Designing a minibinder against a Paenibacillus DUF7674 protein

The target is a DUF7674 domain-containing protein from Paenibacillus, or possibly one domain of it.

Target sequence: MKYNELSKIFVNEFPQFRLNLIEHEALYEEVLNHVFFGDLNDYLIRLLRKNIETELLIRLFEFYERMELKGDTSVKEVLSCTILERLGDEKEILEIAYRYMGKTTRKASDNIERVWGRL

Starting binder sequence: MSEEEERLAFLQGKAKAAADRLMSRIRLYKEIEGPEAAKKIGGILYEEILIILRKNGMEELAEELEEVMA

All structures and binding changes here are computational predictions, not measurements.

What happens if we mutate leucine 45 to proline in the binder's second helix, where the leucine rests against the target's His34? The result is a large predicted loss, and the starting design remains our baseline. The mutant cannot be placed reliably on the target. Proline lacks the backbone hydrogen that a helix uses for bonding, so it probably distorts the helix as well as removing the leucine's contact.

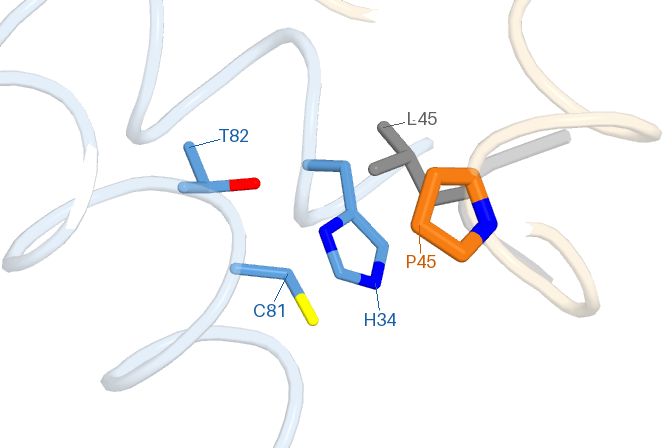
Leucine 45 to proline, with the old side chain in gray, the new one in orange, and target residues His34, Cys81 and Thr82 in blue. These views use one predicted model apiece and draw its polar contacts as dashes; the description keeps to bonds found in a majority of the models.

One turn earlier, the binder's Ile41 only grazes the target's Cys81. What would you expect from isoleucine 41 to arginine? Computed binding goes up, and this design becomes the baseline. Arg41 itself makes no lasting contact, but the target's Glu85 switches its salt bridge from the binder's Arg21 to Arg25. Extra positive charge may suit this acidic region, although the contacts do not clearly explain the gain.

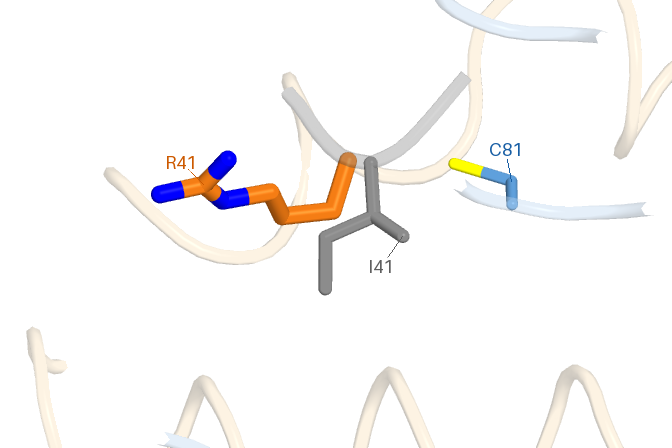
Isoleucine 41 to arginine, shown with the target's Cys81.

The binder's Glu48, in the second helix, lies against the target's Leu32 and His34 and hydrogen bonds to Tyr3 and the backbone of Asn33 and His34. How does glutamate 48 to leucine fare? It scores far below the baseline, and no dependable bound arrangement emerges. Leucine's side chain cannot form hydrogen bonds, so the likely cost is a polar anchor on the target's backbone.

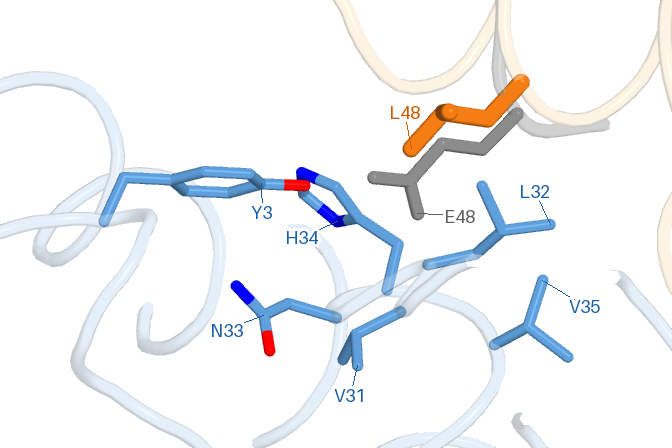
Glutamate 48 to leucine, with target residues Tyr3 and Val31 through Val35.

In the binder's first helix, Leu28 leans on the target's Val115 and Trp116. What does leucine 28 to tyrosine do? Predicted binding is about the same, so the baseline keeps leucine. Tyrosine retains both contacts and adds a hydrogen bond to the backbone of Val115. That bond may be worth little more than the bonds to water it replaces.

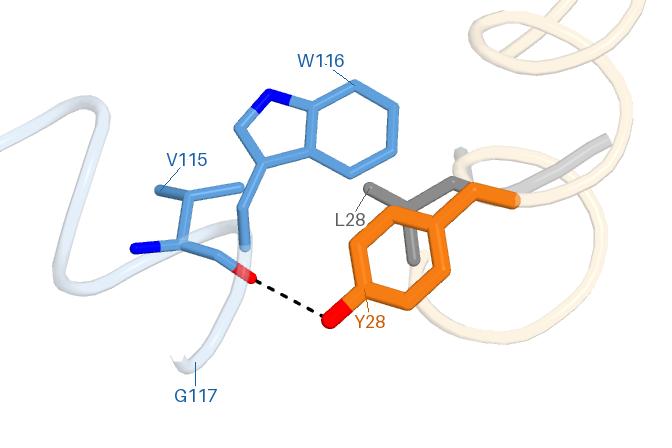
Leucine 28 to tyrosine, beside the target's Val115, Trp116 and Gly117.

Arg25, on the same binder helix, touches the target's Cys81 and Trp116 and forms a salt bridge with Glu85. What if we reverse its charge, mutating arginine 25 to glutamate? Computed binding goes down, and the mutation is dropped. The glutamate still reaches Trp116, but it also sits against Glu85. Replacing an attraction with a repulsion between two acids is the probable cause.

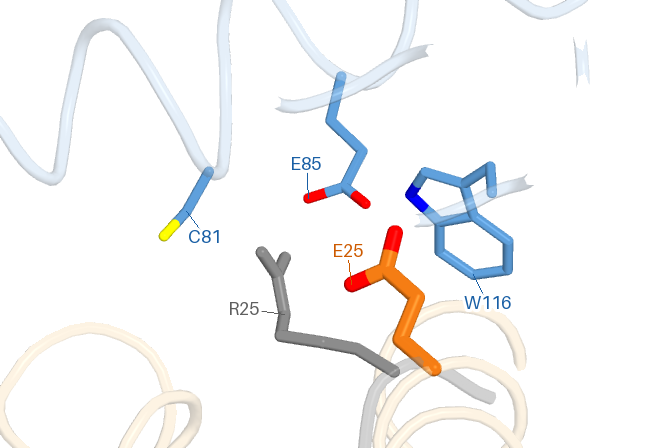
Arginine 25 to glutamate, with the target's Cys81, Glu85 and Trp116.

Return to the binder's Glu48 and its hydrogen bonds to the target's Tyr3 and backbone. Where would you place glutamate 48 to asparagine? It scores about level with the baseline, which stays as it is. Asparagine gives up the charge and the bond to Tyr3, yet still lies against Leu32 and His34 and bonds to the backbone of Asn33 and His34. Set beside leucine, this suggests that the backbone bonds are what matter.

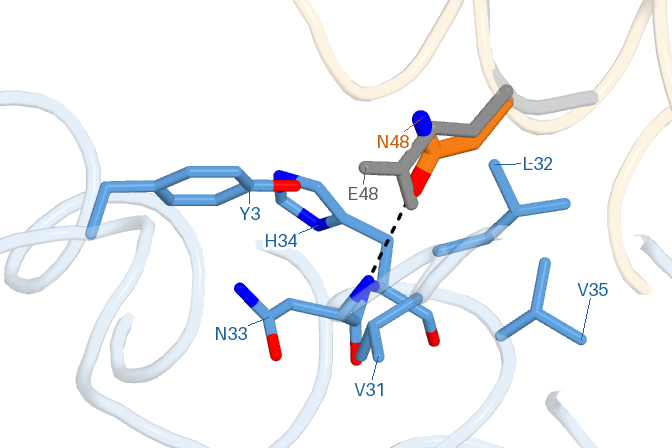
Glutamate 48 to asparagine, with the target's Tyr3 and the stretch from Val31 to Val35.

How about leucine 45 to threonine, which puts a small polar side chain where the binder's leucine meets the target's His34? Computed binding falls steeply, and leucine stays. This happens even though threonine still touches His34 and adds a hydrogen bond to it, so the contacts alone do not explain the loss. Threonine offers less nonpolar surface and favors helices less than leucine does, two possible shortcomings it shares with proline.

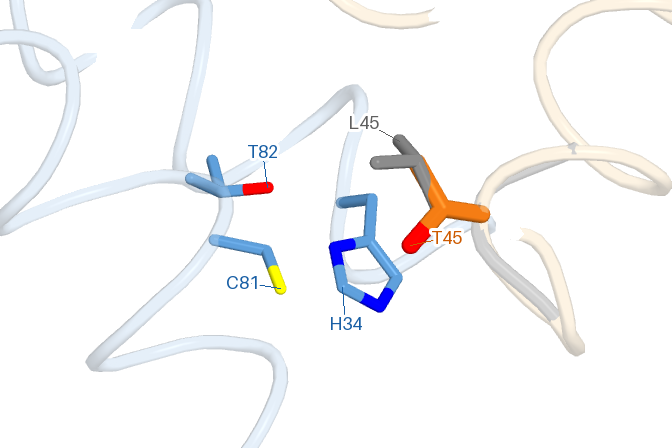
Leucine 45 to threonine, near target residues His34, Cys81 and Thr82.

The binder's Arg21, in the first helix, has mixed company on the target: it forms a salt bridge with Asp89, but rests against the positive Arg86 and lies near Arg118. Which way does arginine 21 to glutamate go? It scores far below the baseline and is set aside. The salt bridge and the contact with Arg86 disappear, and the new acid sits close to Asp89. These costs apparently outweigh any relief from having fewer positive charges together.

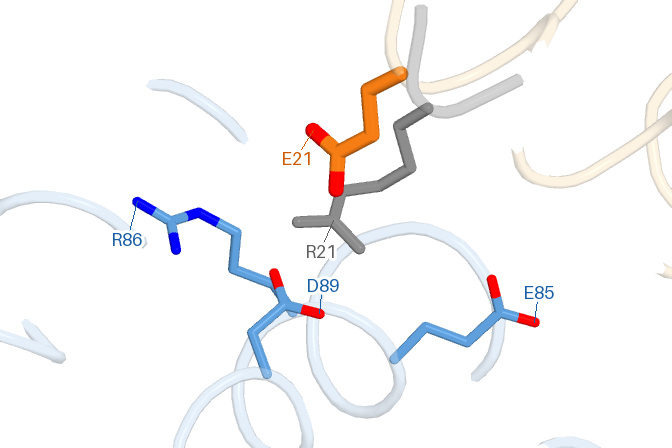
Arginine 21 to glutamate, with the target's Glu85, Arg86 and Asp89.

What about arginine 25 to lysine, at the binder position that pairs with the target's Glu85 and touches Cys81 and Trp116? Computed binding hardly moves, and arginine is retained. Lysine loses Cys81 but keeps both the salt bridge and the contact with Trp116. Given the glutamate result, this position seems to need a long, positive side chain more than arginine in particular.

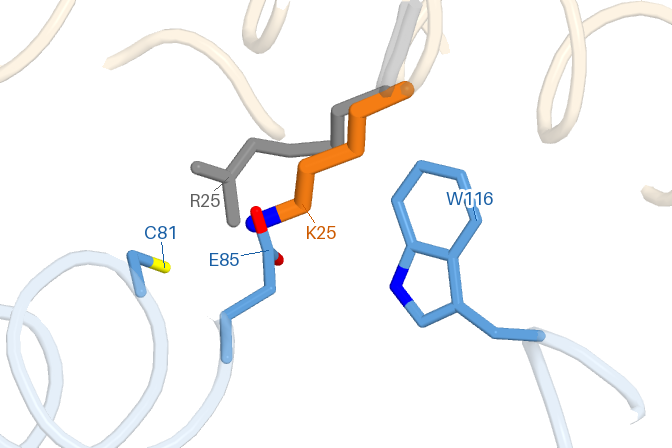
Arginine 25 to lysine, alongside target residues Cys81, Glu85 and Trp116.

Suppose we mutate arginine 21 to serine, leaving a small neutral residue where the binder reaches the target's Arg86 and Asp89. What follows? There is a large predicted loss, so Arg21 stays. Serine makes no stable contact with the target. Because it brings no negative charge and still fares badly, the loss with glutamate probably involves more than repulsion: arginine's own reach and charge appear to contribute.

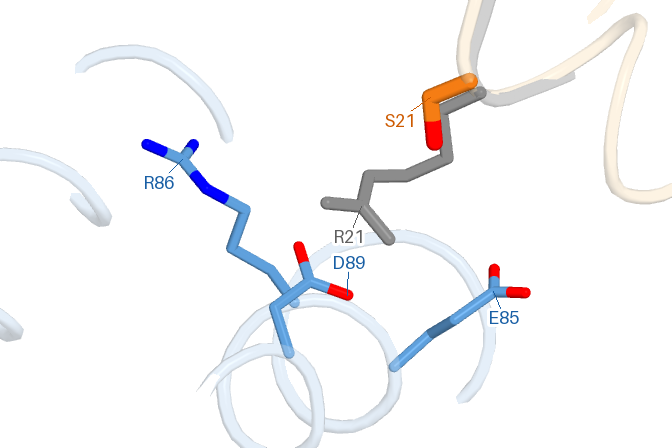
Arginine 21 to serine, shown with target residues Glu85, Arg86 and Asp89.

Farther along the binder's second helix, Lys55 lies against the target's Tyr28. How does lysine 55 to phenylalanine compare? The design scores roughly even with the baseline and is not carried forward. The ring touches the target's Leu27 as well as Tyr28, but lysine's hydrocarbon stem may already supply most of the useful packing here.

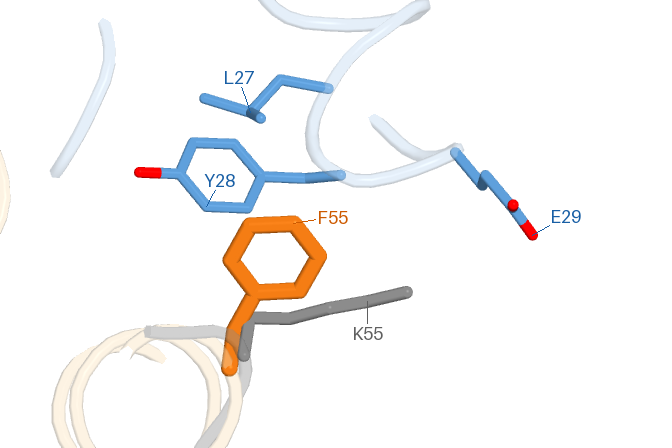
Lysine 55 to phenylalanine, with the target's Leu27, Tyr28 and Glu29.

What do you expect from leucine 28 to glycine, which removes the binder side chain resting on the target's Val115 and Trp116? It scores above the baseline, so Gly28 is carried forward with Arg41. Glycine only brushes Trp116, but the binder's neighboring Tyr29 now touches and hydrogen bonds to the target's Glu85, and the binder's Arg25 shifts its packing from Cys81 to Glu85. Since leucine and tyrosine perform alike here, removing bulk may help by letting the neighbors settle differently.

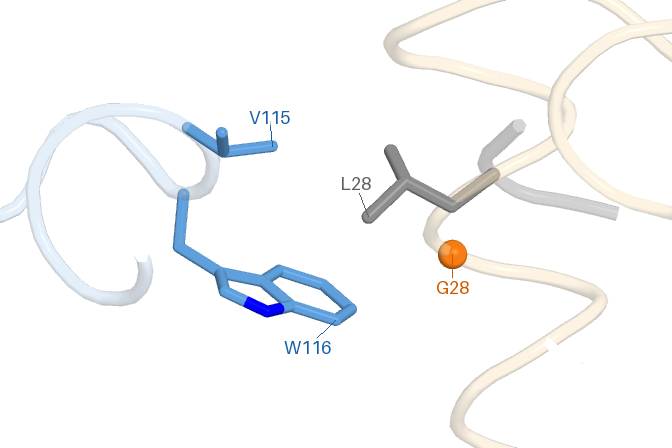
Leucine 28 to glycine, next to the target's Val115 and Trp116.

Earlier in the first helix, the binder's Lys14 touches the target's Asp39 and forms a salt bridge with it. What is the effect of lysine 14 to alanine? Predicted binding is essentially unchanged, and the baseline keeps lysine. Alanine has no persistent contact, which suggests that this salt bridge adds little, as is common for charge pairs exposed to water.

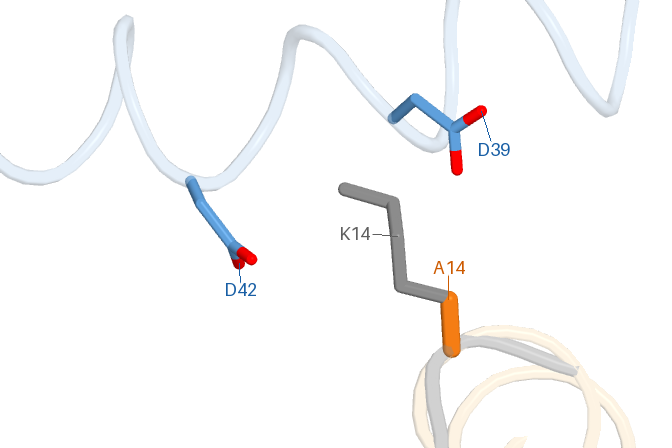
Lysine 14 to alanine, with target residues Asp39 and Asp42.

In the present baseline, the binder's Glu48 bonds to the target's Tyr3 and to the backbone of Asn33, His34 and Val35. How does glutamate 48 to tyrosine turn out? Computed binding drops sharply, and glutamate stays. Tyrosine still bonds to Tyr3 and touches Leu32 and His34, but the backbone bonds vanish, and the binder's Ile51 loses contact with Leu32. All the variants at this position point to a need for a compact polar group that can engage the backbone.

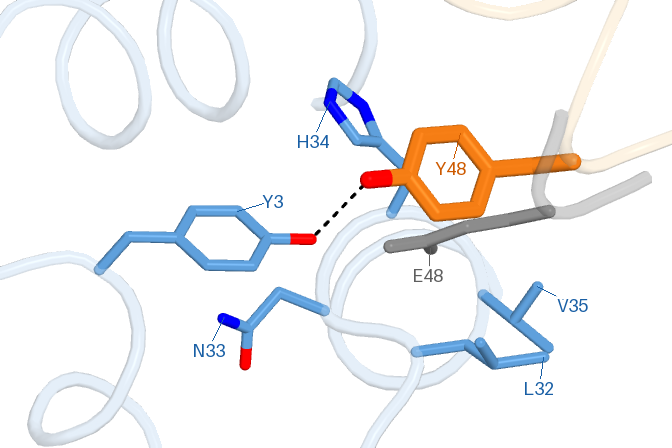
Glutamate 48 to tyrosine, with the target's Tyr3 and Leu32 through Val35.

The binder's Tyr29, in the first helix, lies against the target's Glu85, Val115 and Trp116, hydrogen bonding to Glu85 and Trp116. What comes of tyrosine 29 to asparagine? The predicted loss is large, and the mutation is not kept. Only a contact with Trp116 survives. Asparagine is presumably too short to make the same bonds and too small to cover the nonpolar patch.

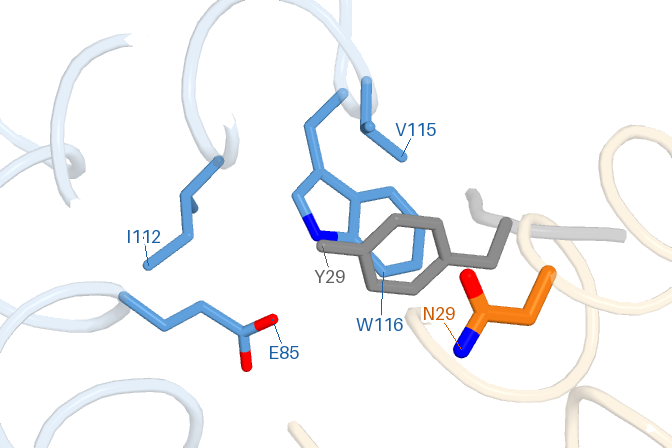
Tyrosine 29 to asparagine, among target residues Glu85, Ile112, Val115 and Trp116.

Gly42, in the binder's second helix, has no regular contact with the target. What happens with glycine 42 to tyrosine? It brings a predicted gain and joins the baseline. The tyrosine lies against the target's Cys81 and Glu85 and hydrogen bonds to Glu85. The binder's Arg41 now engages too, bonding to Ser80, touching Cys81 and forming a salt bridge with Glu85, while the binder's Tyr29 lets go of Glu85 and loses its hydrogen bond to Trp116. The new contacts seem to outweigh those lost, and replacing glycine may also steady the helix.

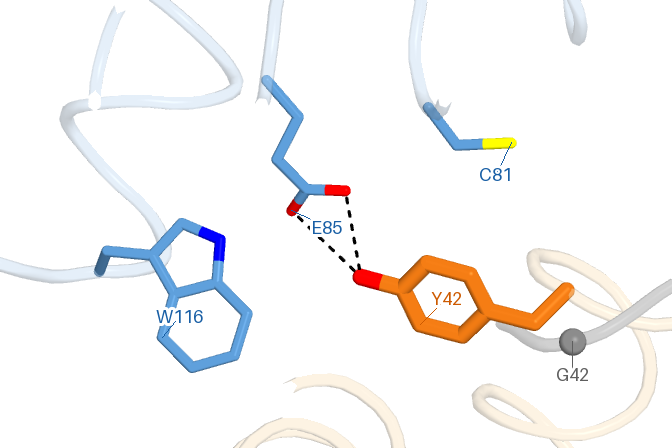
Glycine 42 to tyrosine, with the target's Cys81, Glu85 and Trp116.

The binder's Glu31, in the first helix, also lacks a consistent partner on the target. What does glutamate 31 to lysine change? The design scores about the same as the baseline, which stands. Lysine finds no partner either, so this position is probably too far from the target for its charge to matter much.

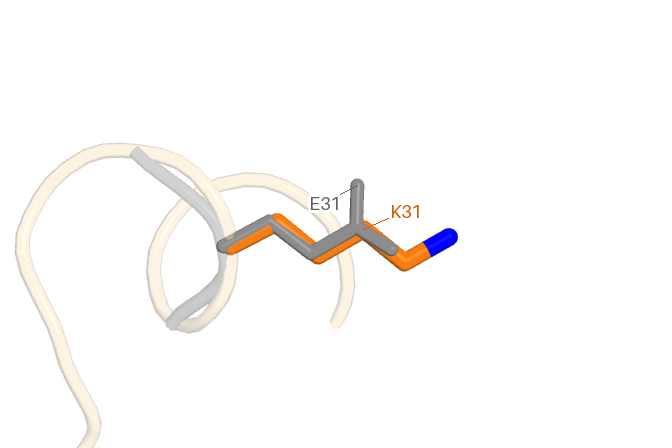
Glutamate 31 to lysine, with no target residue near enough to be drawn.

The best design overall combines isoleucine 41 to arginine, leucine 28 to glycine and glycine 42 to tyrosine. It scores far above the starting design, and its interface is predicted with confidence.

Final binder sequence: MSEEEERLAFLQGKAKAAADRLMSRIRGYKEIEGPEAAKKRYGILYEEILIILRKNGMEELAEELEEVMA

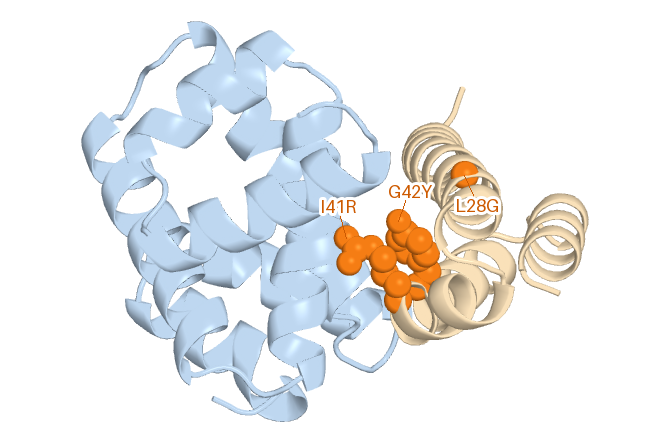
The whole final complex, with the target in pale blue, the binder in pale orange and the side chains that differ from the start as orange spheres.

So what does this target want from a binder? Around the target's His34, the predictions favor leucine at binder position 45 and, at 48, a side chain that hydrogen bonds to the target's backbone, either glutamate or asparagine. The binder's Ile44, Ile51 and Ile52 add nonpolar contacts nearby, though none was varied.

Around the target's acidic Glu85 and Asp89, the predictions favor long, positive binder side chains: arginine at 21 and 41, and arginine or lysine at 25. The exact pairings shift, and in the final model it is Arg25 that bridges to Asp89, while Arg21 rests against the target's Arg86. Tyrosine is favored at binder position 42, against the target's Cys81 and Glu85, and at 29, against Val115 and Trp116, with glycine beside it at 28. Binder positions 14, 31 and 55 tolerate the substitutions tried.

The predictions argue against proline or threonine at binder position 45, leucine or tyrosine at 48, an acid at 21 or 25, and a short side chain at 21 or 29. An added contact alone is no assurance of a predicted gain, so judge each mutation also by what it removes and how its neighbors respond.